Redesigning a nanobody against a polyketide cyclase family protein

The target is a polyketide cyclase/dehydrase/lipid transport protein from Actinomycetes.

Target sequence: MKVITVTRATTASPETVWELFADVPGRIRWDDELESAIIEGRFGLGARGRVKLKGQPERDWEIVECVRPQRYTDRFFLPLRGTMDWAHAITPTASGCEVTFDITVAGPTAPVLRPIMRAILTRALPPTVDKLVAVAEGRVAKA

Starting nanobody: DVQLVESGGGLVQPGGSLRLSCAASESVFRNSNMAWYRQGPGEQRELVAVILPNGETFYADSVKGRFTISRDNAKNMVYLLMSNLRPEDTAVYYCNRLLYEPWGQGTQVTVSS

The two are predicted to dock like this:
Amino acid sequence: MKVITVTRATTASPETVWELFADVPGRIRWDDELESAIIEGRFGLGARGRVKLKGQPERDWEIVECVRPQRYTDRFFLPLRGTMDWAHAITPTASGCEVTFDITVAGPTAPVLRPIMRAILTRALPPTVDKLVAVAEGRVAKA
Amino acid sequence: DVQLVESGGGLVQPGGSLRLSCAASESVFRNSNMAWYRQGPGEQRELVAVILPNGETFYADSVKGRFTISRDNAKNMVYLLMSNLRPEDTAVYYCNRLLYEPWGQGTQVTVSS
Repeated sequence: MKVITVTRATTASPETVWELFADVPGRIRWDDELESAIIEGRFGLGARGRVKLKGQPERDWEIVECVRPQRYTDRFFLPLRGTMDWAHAITPTASGCEVTFDITVAGPTAPVLRPIMRAILTRALPPTVDKLVAVAEGRVAKA
Repeated sequence: DVQLVESGGGLVQPGGSLRLSCAASESVFRNSNMAWYRQGPGEQRELVAVILPNGETFYADSVKGRFTISRDNAKNMVYLLMSNLRPEDTAVYYCNRLLYEPWGQGTQVTVSS
């Protein structure tokens, strides 16, 4: 079930944006909702790890799609056999690229979770993607 | 660590009403998305209702129009008012922060004539 899609243009190269995604522990530089993230092994299809978001329990995730430097999808495992997929796409443009975040939920709780996650992410996701772009362009000091 | 206590369950006739309470510590309650879950006999646990810190509410289709979730931020309390109860609402009801585990003991609601 689709939750939200957010797209932003940037003058940064697709490779620059990709490296920000691939540096999983370093995502705290642009994702203010993230307390920590750990990846086991190298960034790629089938890679696993854990994430701790503010106000949420620590969660397992797995990369279920990965085509460097174009797209990848994190799958987060939720209680009651639920999943939330965060699909990321980087589409080249004449002056850089467009970055797209496309979030979906699945499982028995998805009908209730979808409107909840939409309400939360409508407020939280656009600023996060704006900060990703700013970091990719070198416009935000790393703090 | 986890400081959530459900209460208010009991035996009620079909068509009746019941109010469940969830007492939480301030550290658990503050700025949390609070949820009620239930698990009926032989069934899997399901998400029933959620209330966000700003008061916005969400419900499973099976209970829309019959159940009301509310919160009292001053008392760190969450409530579930259940109206027009049906036998299929018979379950153990659990309170927790949305998507958190583990759950407590819950409170039993039995709807039977």

All structures and binding outcomes here are computed predictions, not measurements.

The first candidate makes two swaps in the nanobody's CDR2, F58Y and Y59W (numbering is sequential along each chain). In the starting design, our first baseline, Phe58 rests on the target's helical Pro115, Ile116 and Ala119, while Tyr59 grazes its Val112. Predicted affinity is about the same, so the baseline stays. Tyr58 keeps Pro115 and Ile116, and Trp59 remains peripheral, suggesting that these aromatic exchanges alter little.

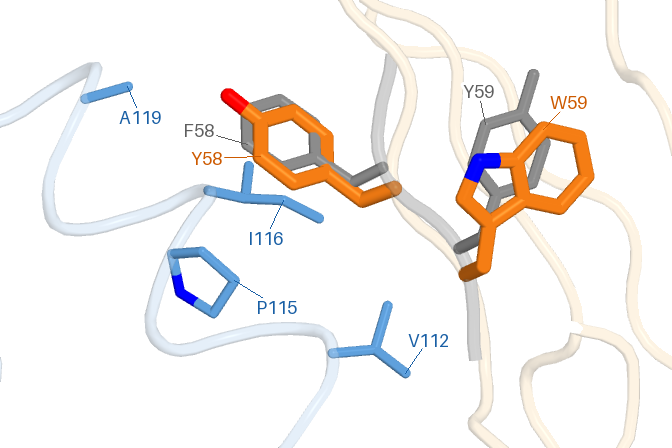
F58Y and Y59W beside target Val112, Pro115, Ile116 and Ala119, with old side chains gray, new ones orange and target residues blue. In every panel, a dashed line is a polar contact in that particular model; only those that persist from model to model count as bonds in the text.

Next come V50I and Y100K. Val50 touches target Ile116, while Tyr100 in CDR3 lies along target Gly55, Gln56 and Pro57, hydrogen bonding to the backbone of the first two. Modelled association is strongly disfavored relative to the baseline. No reliable pose emerges, so contacts cannot explain the loss.

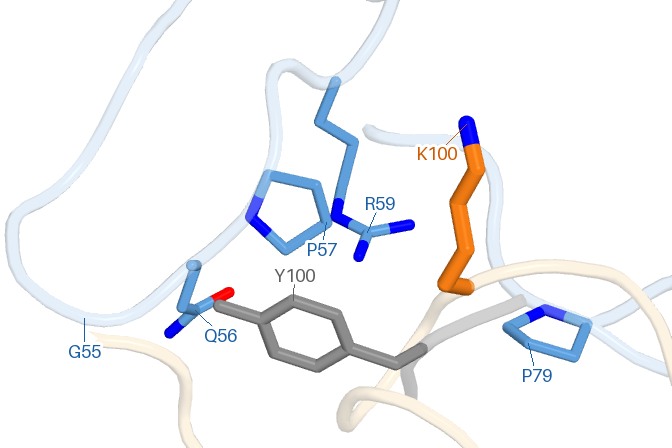
Y100K with target Gly55, Gln56 and Pro57.

Y59H and Y100F replace the tyrosine grazing target Val112 and the one bonded to target Gly55 and Gln56. The predicted verdict is a loss. His59 makes no lasting contact, and Phe100 still meets Gln56 and Pro57 but forms neither hydrogen bond. The missing hydroxyl is a plausible cause, though the swaps are not separated.

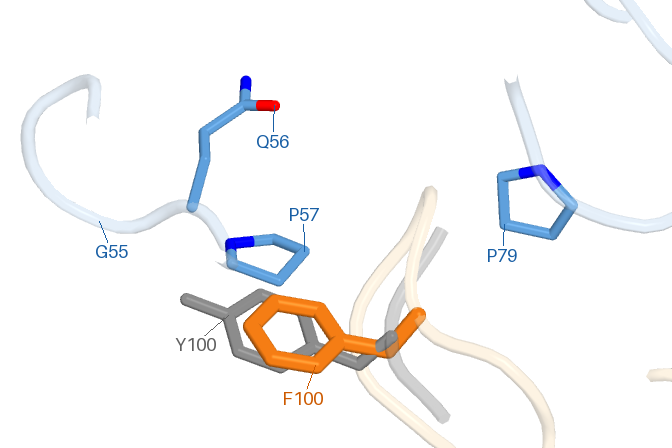
Y100F with target Gly55, Gln56 and Pro57.

F58Y and Y100D change the rings lying on the target's Ile116 helix and Pro57 loop, respectively. The computed outcome is strongly negative for binding. Tyr58 loses target Pro115, Asp100 keeps only Pro57, and binder Leu99 leaves target Pro79. Since F58Y was tolerated earlier, suspicion falls on aspartate, which is short and charged where a broad ring covered the loop.

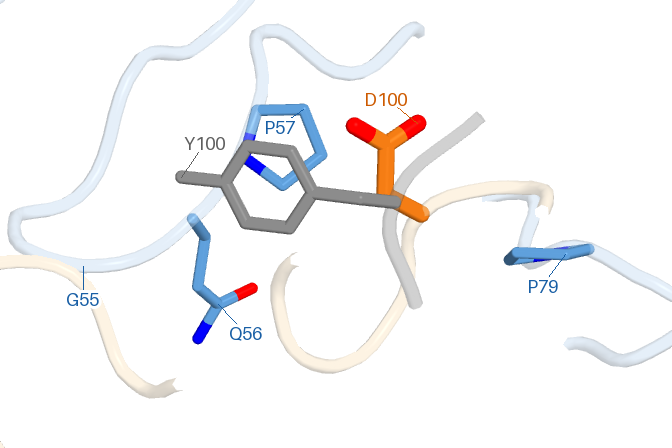
Y100D with target Gly55, Gln56, Pro57 and Pro79.

Another candidate pairs N54W with L99D. Asn54 only brushes target Arg123. Leu99 touches target Pro79 and Leu113, and its backbone hydrogen bonds to target Arg59. Predicted affinity decreases. Trp54 reaches target Ile120 and Arg123, and Asp99 forms a salt bridge with Arg59, but binder residues 98 and 99 both lose Leu113. The new charge pair may not repay the lost hydrophobic packing.

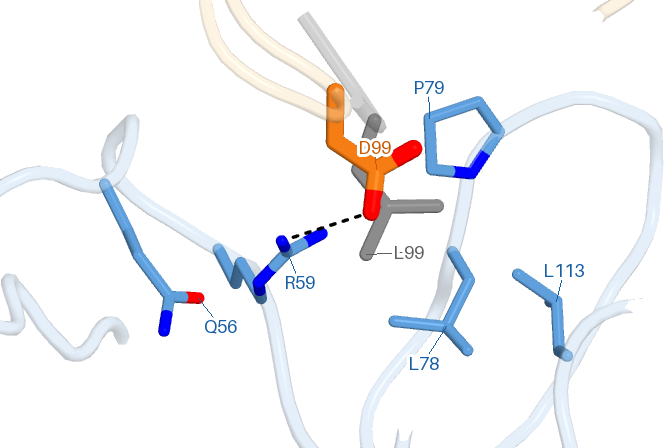
L99D with target Arg59, Pro79 and Leu113.

N33M changes a CDR1 asparagine that scarcely reaches target Ile120. Modelled association is favored, and this becomes the baseline. Met33 settles against Ile120, and binder Leu98 picks up target Ile116. In this setting, a longer nonpolar side chain probably suits the greasy helix face better than an amide.

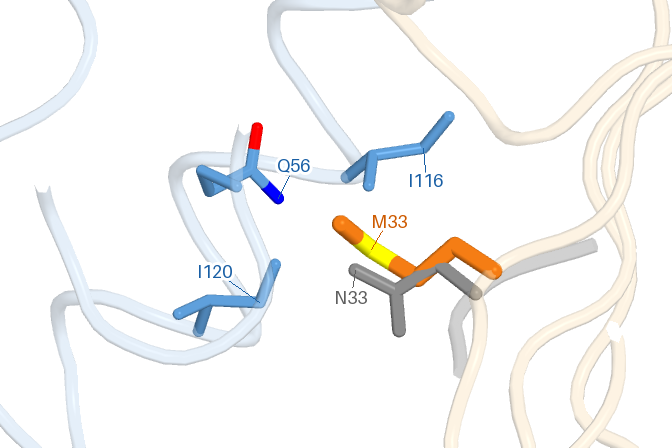
N33M with target Ile116 and Ile120.

F58S and Y100W follow. Phe58 currently covers target Pro115 and Ile116, and Tyr100 bonds to the target backbone at Gly55 and Gln56. The predicted verdict is a gain, and both swaps join the baseline. Ser58 hydrogen bonds to the backbone of target Val112 while touching Ile116, and Trp100 lies on target Gln56 and Pro57. Binder Leu52 gains target Ile116 and Ile120, although binder Leu98 loses Ile116. A small serine may let CDR2 sit closer to the helix, but the credit belongs to the pair.

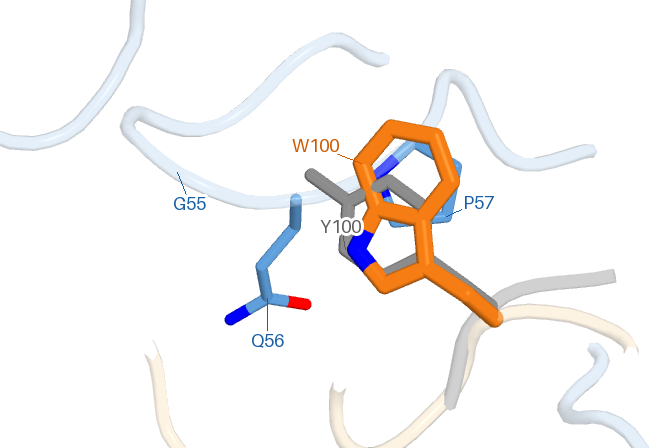
Y100W with target Gly55, Gln56 and Pro57.

V50I and L52K alter two residues on target Ile116, with Leu52 also covering target Ile120. The computed outcome is strongly negative for binding. Ile50 adds target Val112 and Leu113, but Lys52 loses Ile120, and a salt bridge from binder Glu56 to target Arg123 disappears. Lysine may be ill suited to a hydrophobic patch near an arginine, though V50I has now appeared in two large losses.

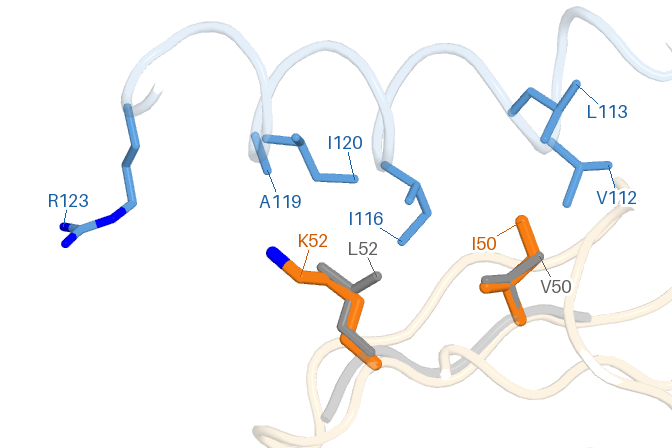
V50I and L52K with target Val112, Leu113, Ile116, Ile120 and Arg123.

S58T adds a methyl group to the serine bonded to the backbone of target Val112. Predicted affinity decreases. Thr58 still touches target Val112 and Ile116, but here the hydrogen bond is absent, and binder Leu52 slips off target Ile120. The branched side chain may disturb how CDR2 seats against the helix.

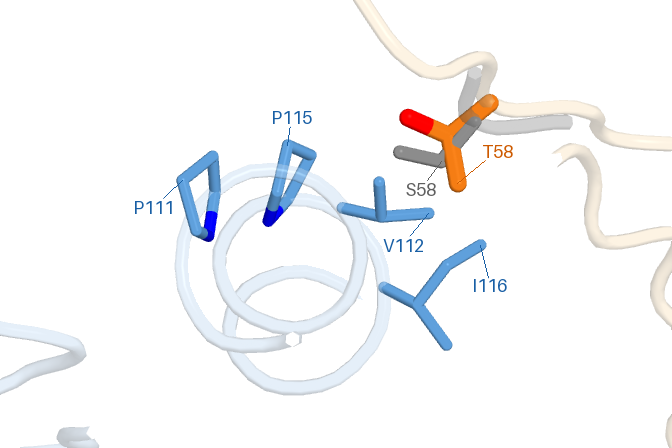
S58T with target Pro111, Val112, Pro115 and Ile116.

S58D and W100Y replace that same serine and the tryptophan on target Gln56 and Pro57. Modelled association is strongly disfavored. Asp58 touches target Pro115 and Ile116 without the Val112 bond, and Tyr100 holds only Pro57. A carboxylate cannot donate a hydrogen bond as serine does and is costly to bury, which may compound the effect of the smaller ring.

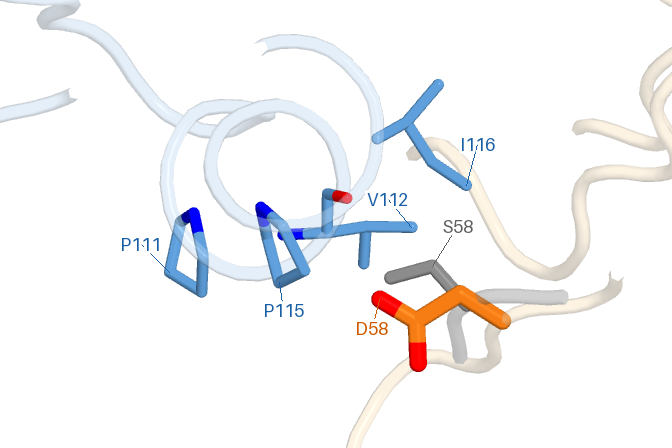
S58D with target Val112, Pro115 and Ile116.

L52V and L99Y exchange two leucines. Leu52 spans target Ile116 and Ile120, while Leu99 meets target Arg59, Pro79 and Leu113. The predicted verdict is a loss. Val52 keeps only Ile116. Tyr99 lies against Arg59 and target Leu78, giving up the backbone bond, Pro79 and Leu113. Valine may be too short, tyrosine's hydroxyl may be awkward among nonpolar neighbors, or both.

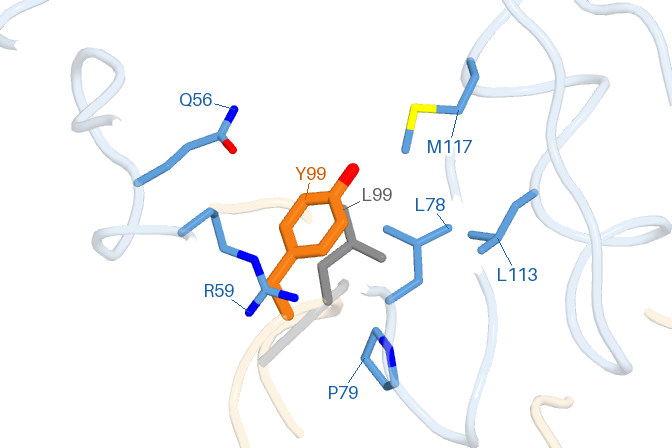
L99Y with target Arg59, Leu78, Pro79 and Leu113.

M33N returns the methionine on target Ile120 to asparagine. The computed outcome is roughly flat for binding, so Met33 stays. Asn33 again hardly reaches Ile120. Binder Leu52 now covers that residue too, which may explain why methionine matters less than when it was introduced.

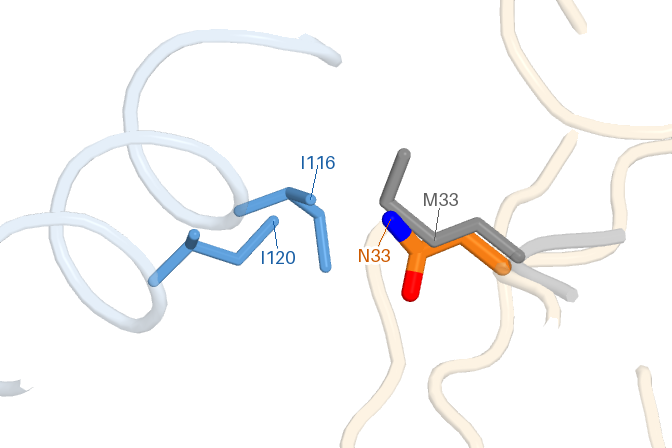
M33N with target Ile116 and Ile120.

L98W and L99N replace neighboring leucines that share target Leu113. Predicted affinity decreases. Trp98 spreads over target Leu78, Pro79 and Leu113, while Asn99 loses Leu113 and the backbone bond to target Arg59. Binder Ser58 and Trp100 also lose target Ile116 and Gln56, respectively. Extra bulk at 98 or polarity at 99 may be shifting the whole fit.

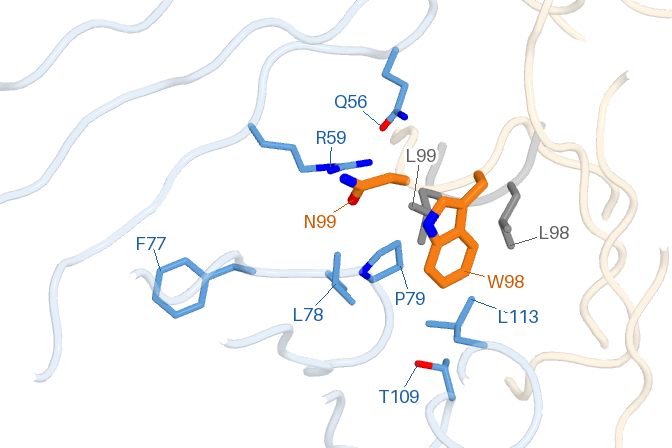
L98W and L99N with target Arg59, Leu78, Pro79 and Leu113.

S58T returns with L98V, changing the serine on target Val112 and a leucine on target Leu113. Modelled association is strongly disfavored. Thr58 keeps the hydrogen bond this time, but Val98 only skims Leu113. The loss exceeds that of S58T alone, suggesting that leucine's reach matters at 98.

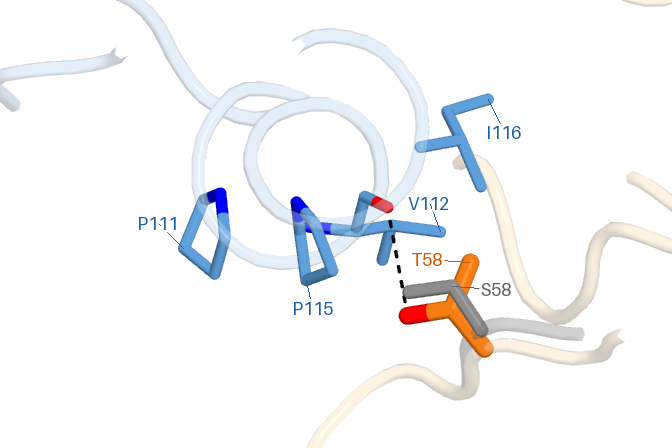
S58T with target Val112, Pro115 and Ile116.

The next candidate carries L52D and T57A. Leu52 sits on target Ile116 and Ile120, whereas Thr57 merely brushes Ile116. The predicted verdict is a large loss. Neither new residue holds a steady contact, and binder Glu56 loses its salt bridge to target Arg123. Placing a charge against two isoleucines is the likelier cause.

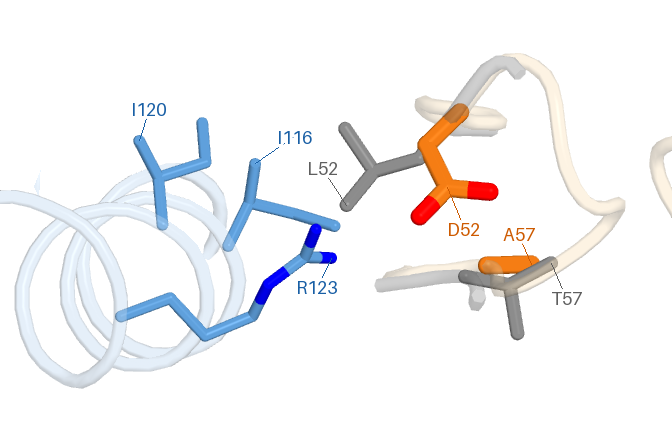
L52D and T57A with target Ile116, Ile120 and Arg123.

T57I and L99F change that peripheral threonine and the leucine meeting target Arg59, Pro79 and Leu113. The computed outcome is positive for binding, and both enter the baseline. Ile57 stays at the margin. Phe99 preserves the backbone bond to Arg59 and nestles among target Pro57, Arg59, Leu78, Leu113 and Met117. A nonpolar ring probably fills this space more fully, although a contribution from Ile57 cannot be excluded.

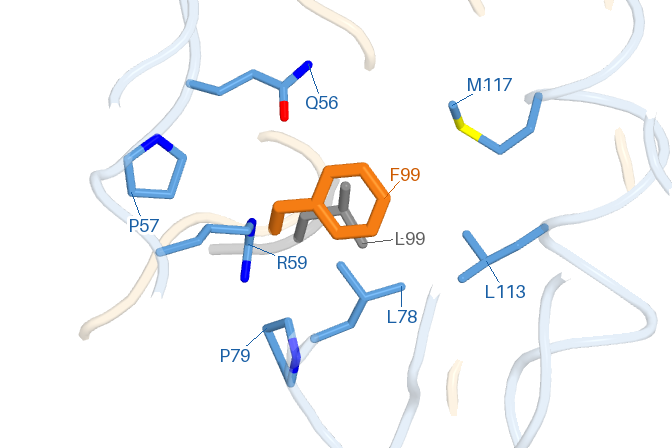
L99F with target Pro57, Arg59, Leu78, Leu113 and Met117.

F99N and W100Y replace that phenylalanine and the tryptophan on target Gln56 and Pro57, which now also bonds to the backbone of target Gly55. Predicted affinity decreases sharply. Asn99 touches only target Pro79, Tyr100 has no stable contact, and binder Gln44 loses a hydrogen bond to target Arg81. Without a hydrophobic anchor at 99, the neighboring ring may no longer be held in place.

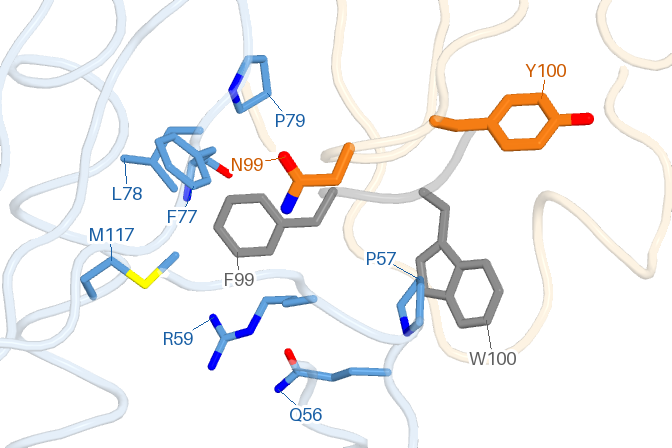
F99N and W100Y with target Gln56, Pro57, Arg59, Leu78 and Pro79.

Y59V shrinks the tyrosine that grazes target Val112. Modelled association is on par with the baseline, which is retained. Val59 is just as peripheral, so this side chain probably contributes little.

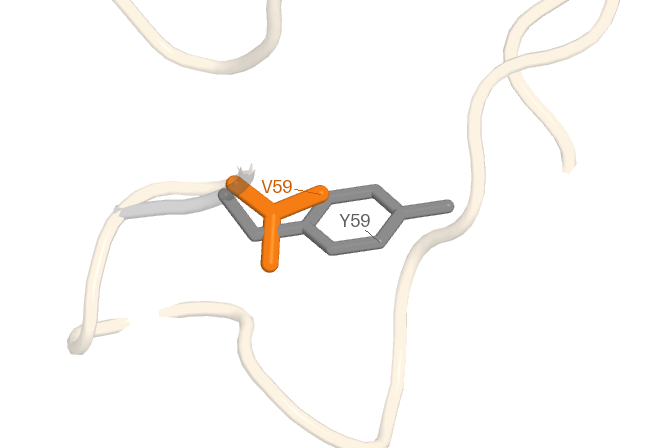
Y59V, with no target residue close enough to be drawn.

The best design carries N33M, T57I, F58S, L99F and Y100W. It is predicted to bind far better than the starting nanobody, with a confidently modelled interface.

Final sequence: DVQLVESGGGLVQPGGSLRLSCAASESVFRNSMMAWYRQGPGEQRELVAVILPNGEISYADSVKGRFTISRDNAKNMVYLLMSNLRPEDTAVYYCNRLFWEPWGQGTQVTVSS

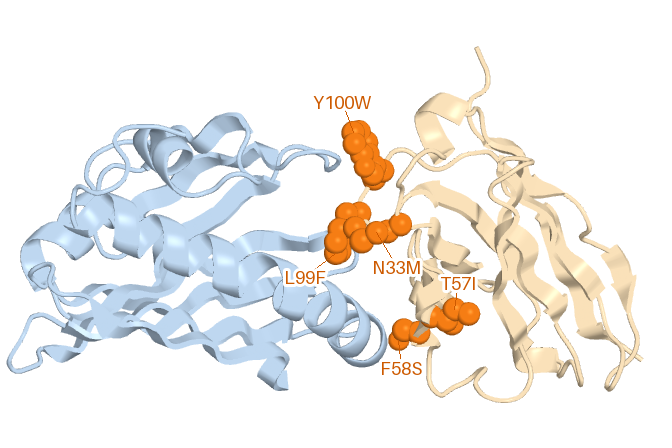
The final complex, with the target pale blue, the binder pale orange and side chains that differ from the start as orange spheres.

The predictions favor a binder that covers this target's hydrophobic helix face and nearby loops while making a few hydrogen bonds involving backbone atoms. In CDR3, that means leucine at 98 to reach target Leu113, phenylalanine at 99 among target Leu78, Leu113 and Met117, and a broad ring able to donate a hydrogen bond at 100, here tryptophan on the target's Gly55 to Pro57 loop. In CDR2, they favor valine at 50 and leucine at 52 against the helix isoleucines, and a small serine at 58 bonded to the backbone of target Val112.

Around this core, binder Tyr37 and Leu47 add packing on target Leu80 and around target Val112, while binder Gln44 and Glu56 pair with target Arg81 and Arg123. Binder position 59 is tolerant, and Met33 seems dispensable once Leu52 covers target Ile120.

The predictions argue against threonine at 58. Less certainly, because these swaps came in pairs, they also discourage charges at 52, 58, 99 and 100, shorter side chains at 52 and 98, isoleucine at 50, and polar groups at 99.